Changes to a minibinder against gamma-soluble NSF attachment protein

The target was vertebrate gamma-soluble NSF attachment protein: MAAQKINEGLEHLAKAEKYLKTGFLKWKPDYDSAASEYGKAAVAFKNAKQFEQAKDACLREAVAHENNRALFHAAKAYEQAGMMLKEMQKLPEAVQLIEKASMMYLENGTPDTAAMALERAGKLIENVDPEKAVQLYQQTANVFENEERLRQAVELLGKASRLLVRGRRFDEAALSIQKEKNIYKEIENYPTCYKKTIAQVLVHLHRNDYVAAERCVRESYSIPGFSGSEDCAALEQLLEGYDQQDQDQVSEVCNSPLFKYMDNDYAKLGLSLVVPGGGIKKKSAAPQAKSEGATAPTAEEDEDEYAGGLC

The binder started as: SERLLKQIPYLLEQIQDLQQEIADVEAEGDSPKNREEIADLRSMLATFQEIFADKVEKYRRELAAAQ

Folding the sequences together gives this model.
């Protein structure tokens, strides 16, 4: 089975090279037939799990399509080469090819396909390079927004915002969440706007910026229905708890179903809030200073404070 | 319009490719990894099917308005 598929792949490569030859009876290469044979070679090698050879065949197919000025199919072949690199666990290289494909899809006037390619690239790299994934999701959202696909755009911005929160990049997260909120307002999804106001407040409180958190609530009164919402009432109680240095009040709000059923990244922000100078609960008798000598970044919100204090 | 008429066949090709990709993963066998991959692919497929339907309907409306 595998040996037969490898032989099929090699046969198709030979046919493709034949279509590219020129001579006194053939003035230019037959790029269309060569691309077809390279595509068949790539499938045969993929089925034989020869991913390096499948990738090389995809790249040759892409070049043939480019020489034939077939941008959509060139982009598709570059994307498939990227998927072969993914099978080989070469994720940054895979993303580079998929980004190339996306730009060619845009040049071809197929922005929906370009957006899909960018989103796939973001998913591939998310755990390896979250900063790159944020960029890819934001680019995807921009393509969808230009196509007036606001529901799809805001979903991608949501992915970007949650990654920014995980990385403790709160300044960028606040801006990304504000863009989500503006889109939800435009599509008249006001209940989700209230949820985004909660997310913004949590981000600003983790920035130790009470003034910015209070401003987010104040500005949200212009959103239809916010002033009468339970979200507004809960946020007012949360900010009162901060102003009064009342950790119990803050914890009670953040343990409510309203906060706990948010996306996990935001729920964790709420559960990890500690009011400076407050919090009279005696959860930890020992100092919770970060005495760890490891070189790891200090991006933790919850576990360092509680783990150090409760053991 | 001409732009919609050009874009619709490309979207159909992508939908067919996603359907084939799902079939290929299903043929590899049932596993937690493959189930997750299929779920992701089905989510992407649903998005493209929605976009395809929207563009077909918009094209129909533009064609009717031109008559």
């Amino acid at each position: 089975m595998a040996a037969q598929k490898i032989n099929e792949g090699l046969e198709h490569l030979a046919k493709a090279e034949k279509y590219l030859k020129t001579g006194f009876l053939k003035w230019k290469p037959d790029y269309d037939s060569a691309a077809s044979e390279y595509g068949k070679a790539a499938v045969a090698f993929k089925n034989a799990k020869q991913f390096e050879q499948a990738k090389d065949a995809c790249l040759r197919e892409a070049v043939a399509h480019e020489n034939n000025r077939a941008l959509f199919h060139a982009a598709k072949a570059y994307e498939q080469a990227g998927m072969m690199l993914k099978e080989m666990q070469k994720l940054p290289e895979a993303v580079q090819l998929i980004e190339k494909a996306s730009m060619m899809y845009l040049e071809n006037g197929t922005p929906d396909t370009a957006a899909m390619a960018l989103e796939r690239a973001g998913k591939l790299i998310e755990n390896v390079d979250p900063e790159k994934a944020v960029q890819l999701y934001q680019q995807t959202a921009n393509v969808f927004e230009n196509e007036e696909r606001l529901r799809q755009a805001v979903e991608l911005l949501g992915k970007a915002s949650r990654l920014l929160v995980r990385g403790r990049r709160f300044d960028e997260a606040a801006l990304s969440i504000q863009k989500e909120k503006n889109i939800y307002k435009e599509i008249e999804n006001y209940p989700t706007c209230y949820k985004k106001t909660i997310a913004q407040v949590l981000v600003h409180l983790h920035r130790n910026d009470y003034v910015a958190a209070e401003r987010c609530v104040r500005e949200s009164y212009s959103i239809p229905g916010f002033s009468g919402s339970e979200d507004c009432a809960a946020l007012e109680q949360l900010l009162e708890g901060y102003d009064q240095q009342d950790q119990d009040q803050v914890s009670e709000v953040c343990n409510s179903p309203l906060f706990k059923y948010m996306d996990n990244d935001y729920a964790k922000l709420g559960l990890s809030l500690v009011v400076p100078g407050g919090g009279i609960k005696k959860k930890s008798a020992a100092p919770q200073a970060k005495s760890e000598g490891a070189t790891a970044p200090t991006a933790e919100e919850d576990e360092d404070e509680y783990a150090g204090g409760l053991c | 319009s001409e732009r919609l008429l050009k874009q619709i066949p490309y979207l159909l090709e992508q939908i067919q490719d996603l359907q084939q990709e799902i079939a290929d993963v299903e043929a590899e066998g049932d596993s937690p990894k493959n189930r997750e991959e299929i779920a992701d692919l089905r989510s992407m497929l649903a998005t493209f099917q929605e976009i395809f339907a929207d563009k077909v309907e918009k094209y129909r409306r533009e064609l009717a308005a031109a008559q």

All structures and binding effects described here were predicted by computer, and none was measured.

1. The first mutant carried T47V, at a threonine on the binder's second helix that grazed target Q152. Predicted affinity was about the same. The valine rested against target M116, apparently to little benefit, and the starting design remained the parent, the best design so far.

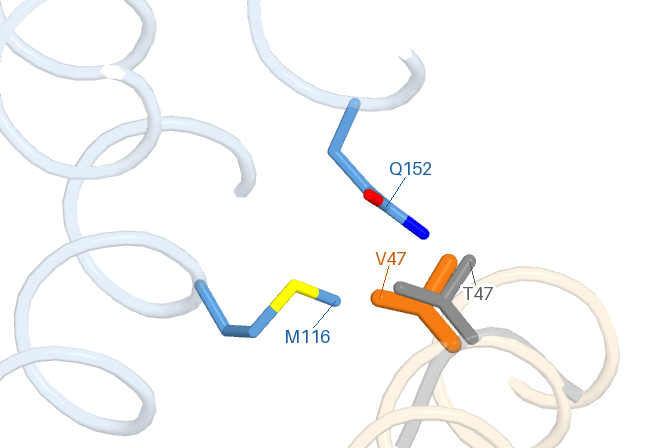
T47V near target M116 and Q152, with the old side chain gray, the new one orange and target residues blue. Here and below, any dashes link polar atoms that lie close in one sampled model; a bond that most other predictions lack is treated as absent in the text.

2. D17N replaced an aspartate on the first helix that formed a salt bridge with target K76. The mutant underperformed in silico. The asparagine still hydrogen-bonded to K76, but binder E13 lost its own salt bridge to that lysine. K76 probably preferred a charged partner to a neutral amide.

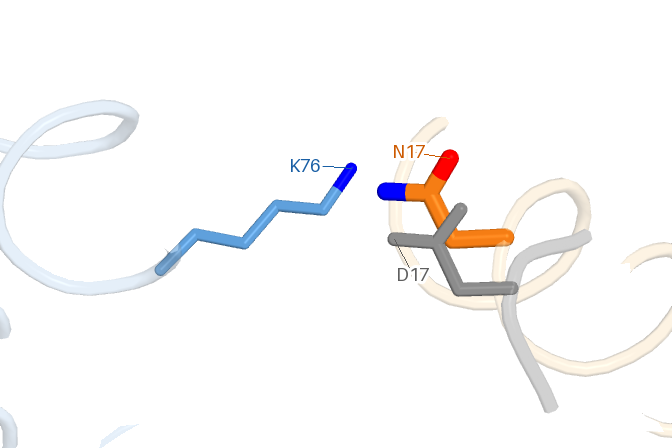
D17N beside target K76.

3. In L18W/M44E/I51R, the leucine had no steady target contact, the methionine lay against target M116 and R120, and the isoleucine against target D112 and R149. Predicted affinity was far lower, and no reliable pose emerged. Putting charges at two hydrophobic contact positions was a plausible cause, though no change was tested alone.

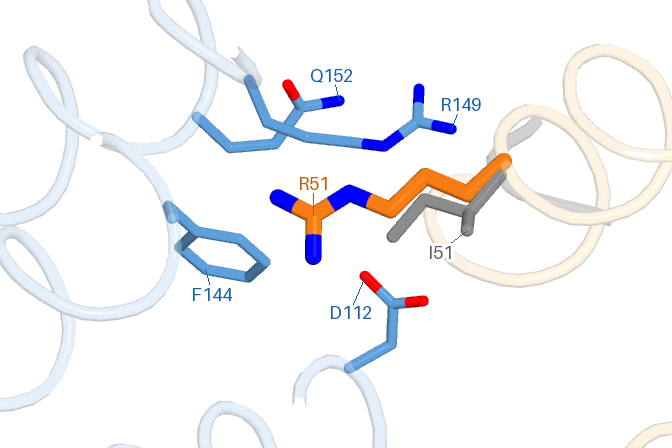
I51R laid onto the parent's pose, near target D112, F144, R149 and Q152.

4. D24A/F48N changed an aspartate with no lasting target contact and a phenylalanine seated on target T113 and M116. The pair was predicted to impair binding severely. The binder could not be placed with confidence, perhaps because a small polar amide could not cover the surface the ring had covered.

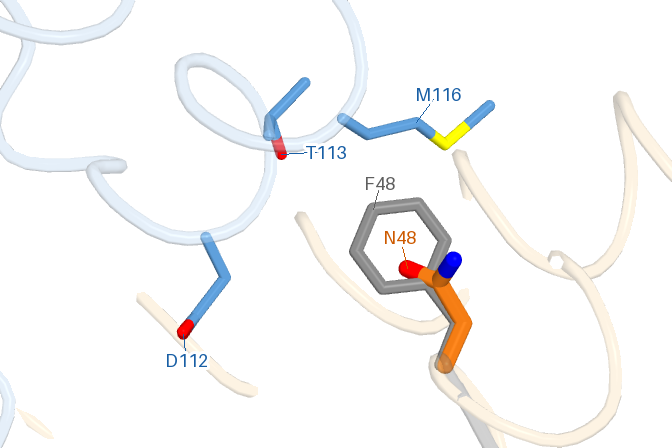
F48N laid onto the parent's pose, near target D112, T113 and M116.

5. Next came E13D/L18M/E37D. Binder E13 had hydrogen-bonded to target H73 and paired with K76, binder L18 had no steady partner, and binder E37 had paired with target K86. The set was predicted to be harmful. The new methionine reached target M116 and the aspartate at 13 kept K76, but the links to H73 and K86 disappeared. The shorter acids may have lacked the reach.

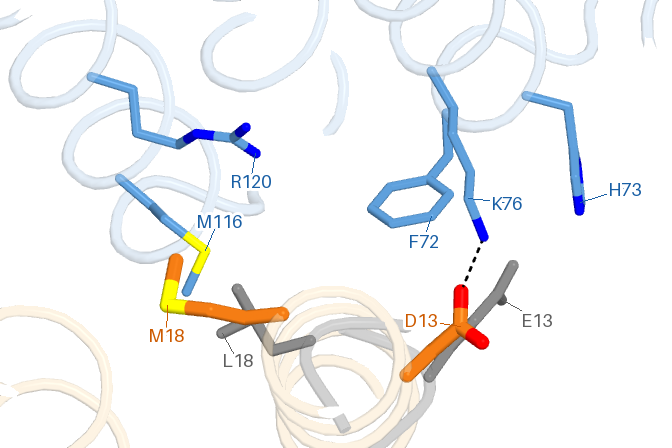
E13D and L18M with target F72, H73, K76, M116 and R120.

6. Q7M/D17G replaced a glutamine hydrogen-bonded to the backbone of target G109 and the aspartate paired with target K76. Predicted affinity was lower, and the pose was uncertain. Neither replacement could supply the old polar interaction, and glycine may also have loosened the helix.

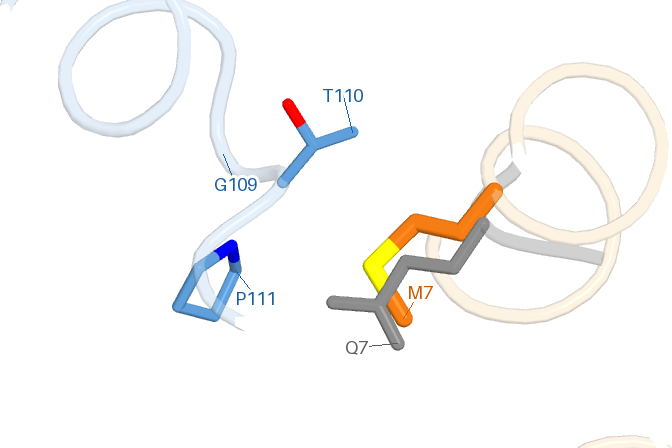
Q7M near target G109, T110 and P111.

7. T47K changed the threonine that only brushed target Q152. This mutant outperformed the parent in silico and replaced it. The lysine lay along target M116 and formed salt bridges with E119 and E155, despite the target's positive K159 nearby. Since valine had also touched M116 without benefit, the gain probably came from delivering a positive charge to those acids.

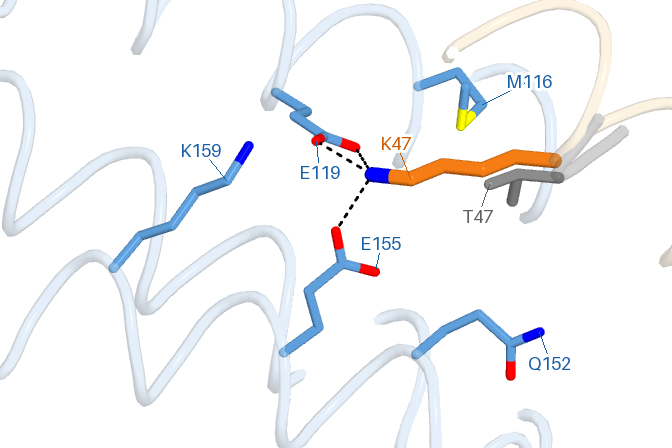
T47K among target M116, E119, Q152, E155 and K159.

8. M44A shortened the side chain that lay across target M116 and R120. It was predicted to impair binding. The alanine scarcely reached M116, and binder E21 lost its salt bridge to R120. The methionine likely both covered this surface and helped to position the arginine.

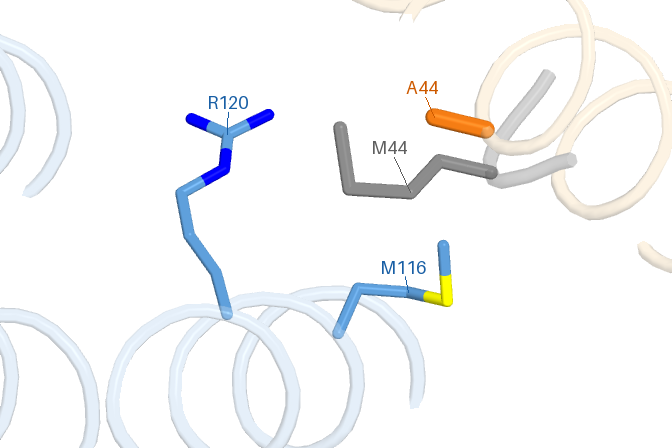
M44A beside target M116 and R120.

9. Q7N/Y10N/I51Y altered the glutamine bonded to target G109, a tyrosine resting on target F72 and T110, and the isoleucine against target D112 and R149. The mutant underperformed by a wide margin in silico. With no trustworthy pose, shortened reach, lost aromatic packing and crowding at binder position 51 all remained possible causes.

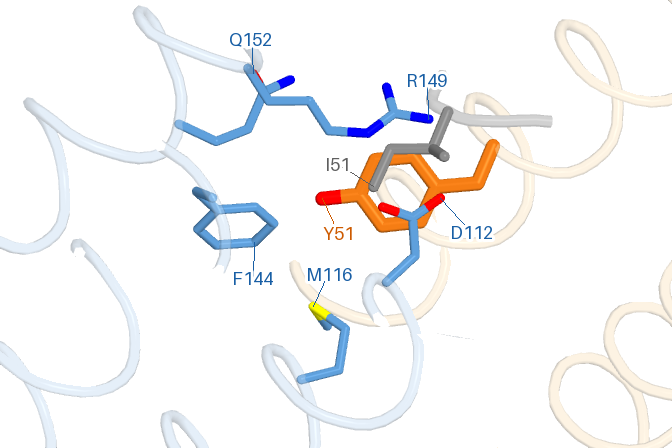
I51Y among target D112, M116, F144, R149 and Q152.

10. In E37R/D40E, the glutamate had only skimmed target K86 in this parent, and the aspartate had no steady partner. Predicted affinity was lower. The arginine merely grazed target E87, the new glutamate found no partner, and binder K55 gained a salt bridge to target E147. These contacts did not explain the loss.

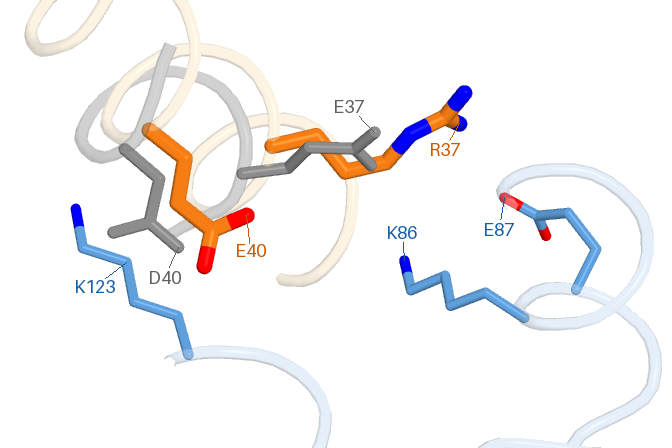
E37R and D40E near target K86, E87 and K123.

11. I51L/K55R exchanged the isoleucine on target D112 and R149 and a lysine salt-bridged to D112. The pair was predicted to be very harmful. The arginine kept the bridge, but the leucine no longer touched R149, and binder Q7 lost its bond to target G109. Side-chain shape may have mattered here, although these modest shifts hardly accounted for so large a drop.

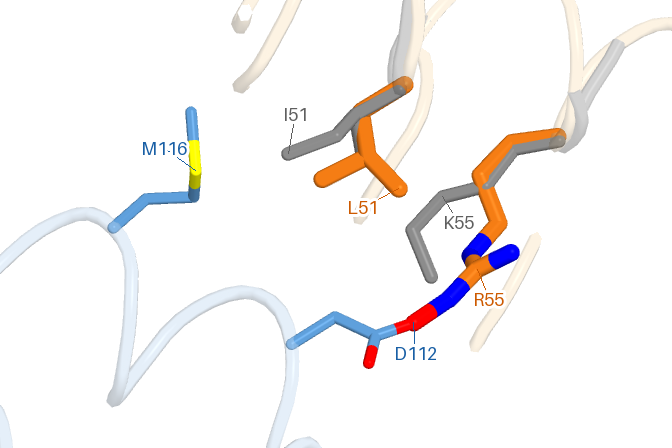
I51L and K55R near target D112 and M116, with the old binder laid onto the new pose.

12. L11S/Q14M replaced a leucine that just reached target D112 and a glutamine lying on target F72 and T113. Predicted affinity was higher, and the mutant became the parent. The serine made no steady contact, while the methionine kept F72 and T113 and added target K76 and M116. A flexible nonpolar chain plausibly suited this patch, though the two changes were not separated.

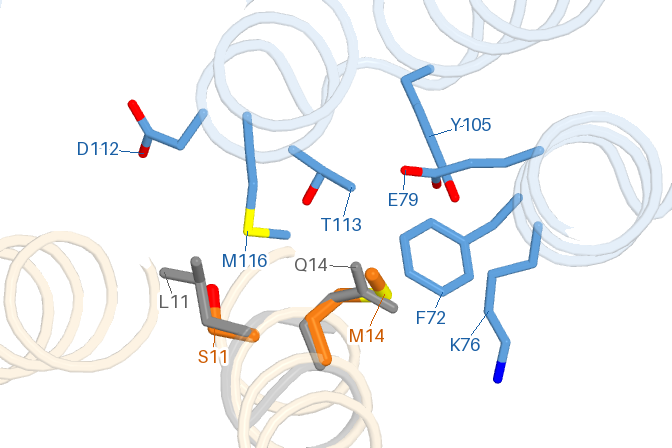
Q14M and L11S with target residues including F72, K76, D112, T113 and M116.

13. R60E reversed a charge on the second helix that had no steady contact with the target. It was predicted to be harmless, with no clear gain, and was not kept. The glutamate also had no partner, which probably explained the indifference.

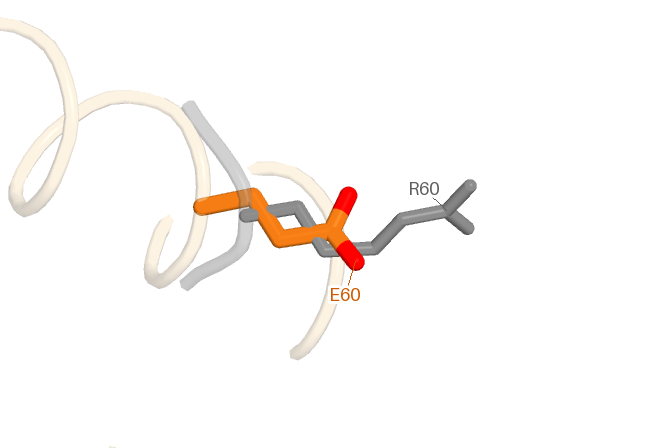
R60E, with no target residue close enough to draw.

14. Before M14E/M44W/K47T, binder M14 touched target F72, K76, T113 and M116, binder M44 touched target M116 and R120, and binder K47 paired with target E119 and E155. The mutant underperformed in silico. The glutamate paired with K76 as binder E13 lost that bridge, and it no longer touched F72 or T113. The tryptophan kept the methionine's partners, but the threonine had none. Lost packing and lost salt bridges could both have contributed.

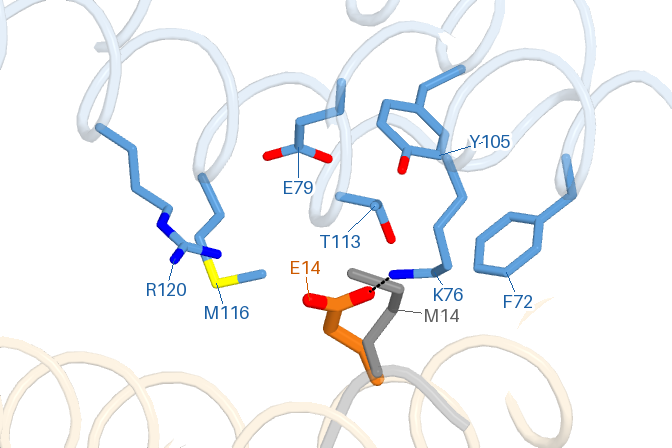
M14E with target residues including F72, K76, T113 and M116.

15. In S11T/L18T/F52Y, only the leucine had a steady contact, against target M116 in this parent. The set was predicted to improve binding and was carried forward. None of the new side chains touched the target steadily. Elsewhere, binder K33 paired with target E87 and binder I51 traded target F144 for M116. A small repositioning was possible, but the contacts gave no clear explanation.

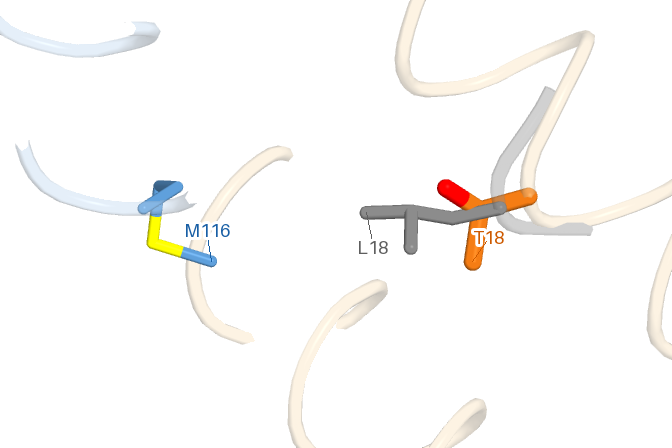
L18T near target M116.

16. E21W/E28D/E37V changed three glutamates, which respectively paired with target R120, grazed target K49 and sat near the like-charged target E87. Predicted affinity was lower. The tryptophan lay against target M83 and R120, the other two had no steady contact, and binder K33 lost its bridge to E87. The new packing apparently did not repay the lost salt bridges.

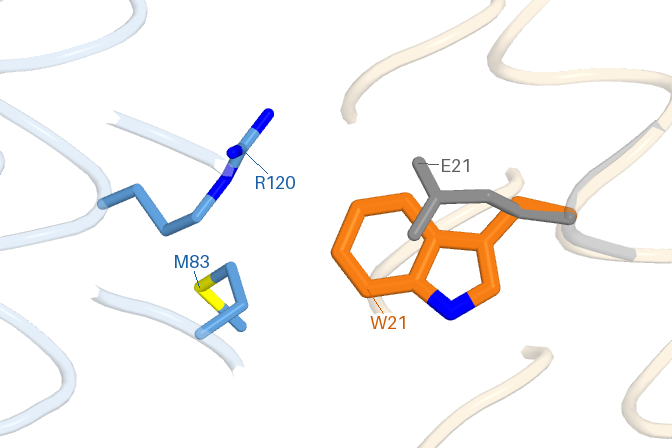
W21 from the E21W change, beside target M83 and R120.

The best design was mutant 15, which differed from the start by L11T/Q14M/L18T/T47K/F52Y, far outperformed it in silico and had a confidently modelled interface: SERLLKQIPYTLEMIQDTQQEIADVEAEGDSPKNREEIADLRSMLAKFQEIYADKVEKYRRELAAAQ

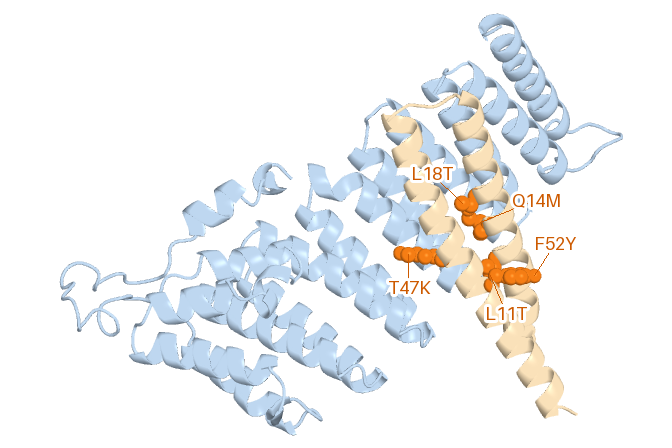
The final complex, with the target pale blue, the binder pale orange and side chains that differ from the start as orange spheres.

Overall, the predictions favored a nonpolar center over target F72, T113 and M116. The binder supplied it with aromatic rings at Y10 and F48, methionines at 14 and 44, and an isoleucine at 51 that also reached target D112 and R149.

Around that center they favored complementary charges: acids at binder 13 and 17 for target K76, an acid at 21 for target R120, and a lysine at 47 for target E119 and E155. In the final model, binder R3, K33, D40, D54 and K55 also paired with target E147, E87, K123, R149 and D112, respectively, and binder Q7 bonded to the backbone of target G109.

Single changes gave the clearest guidance, favoring lysine at 47 and disfavoring asparagine at 17 and alanine at 44. Combined changes suggested, less firmly, avoiding charged or small polar residues in the center, shortened polar side chains at the rim, and replacements for binder I51, since every mutant that altered it had far lower predicted affinity.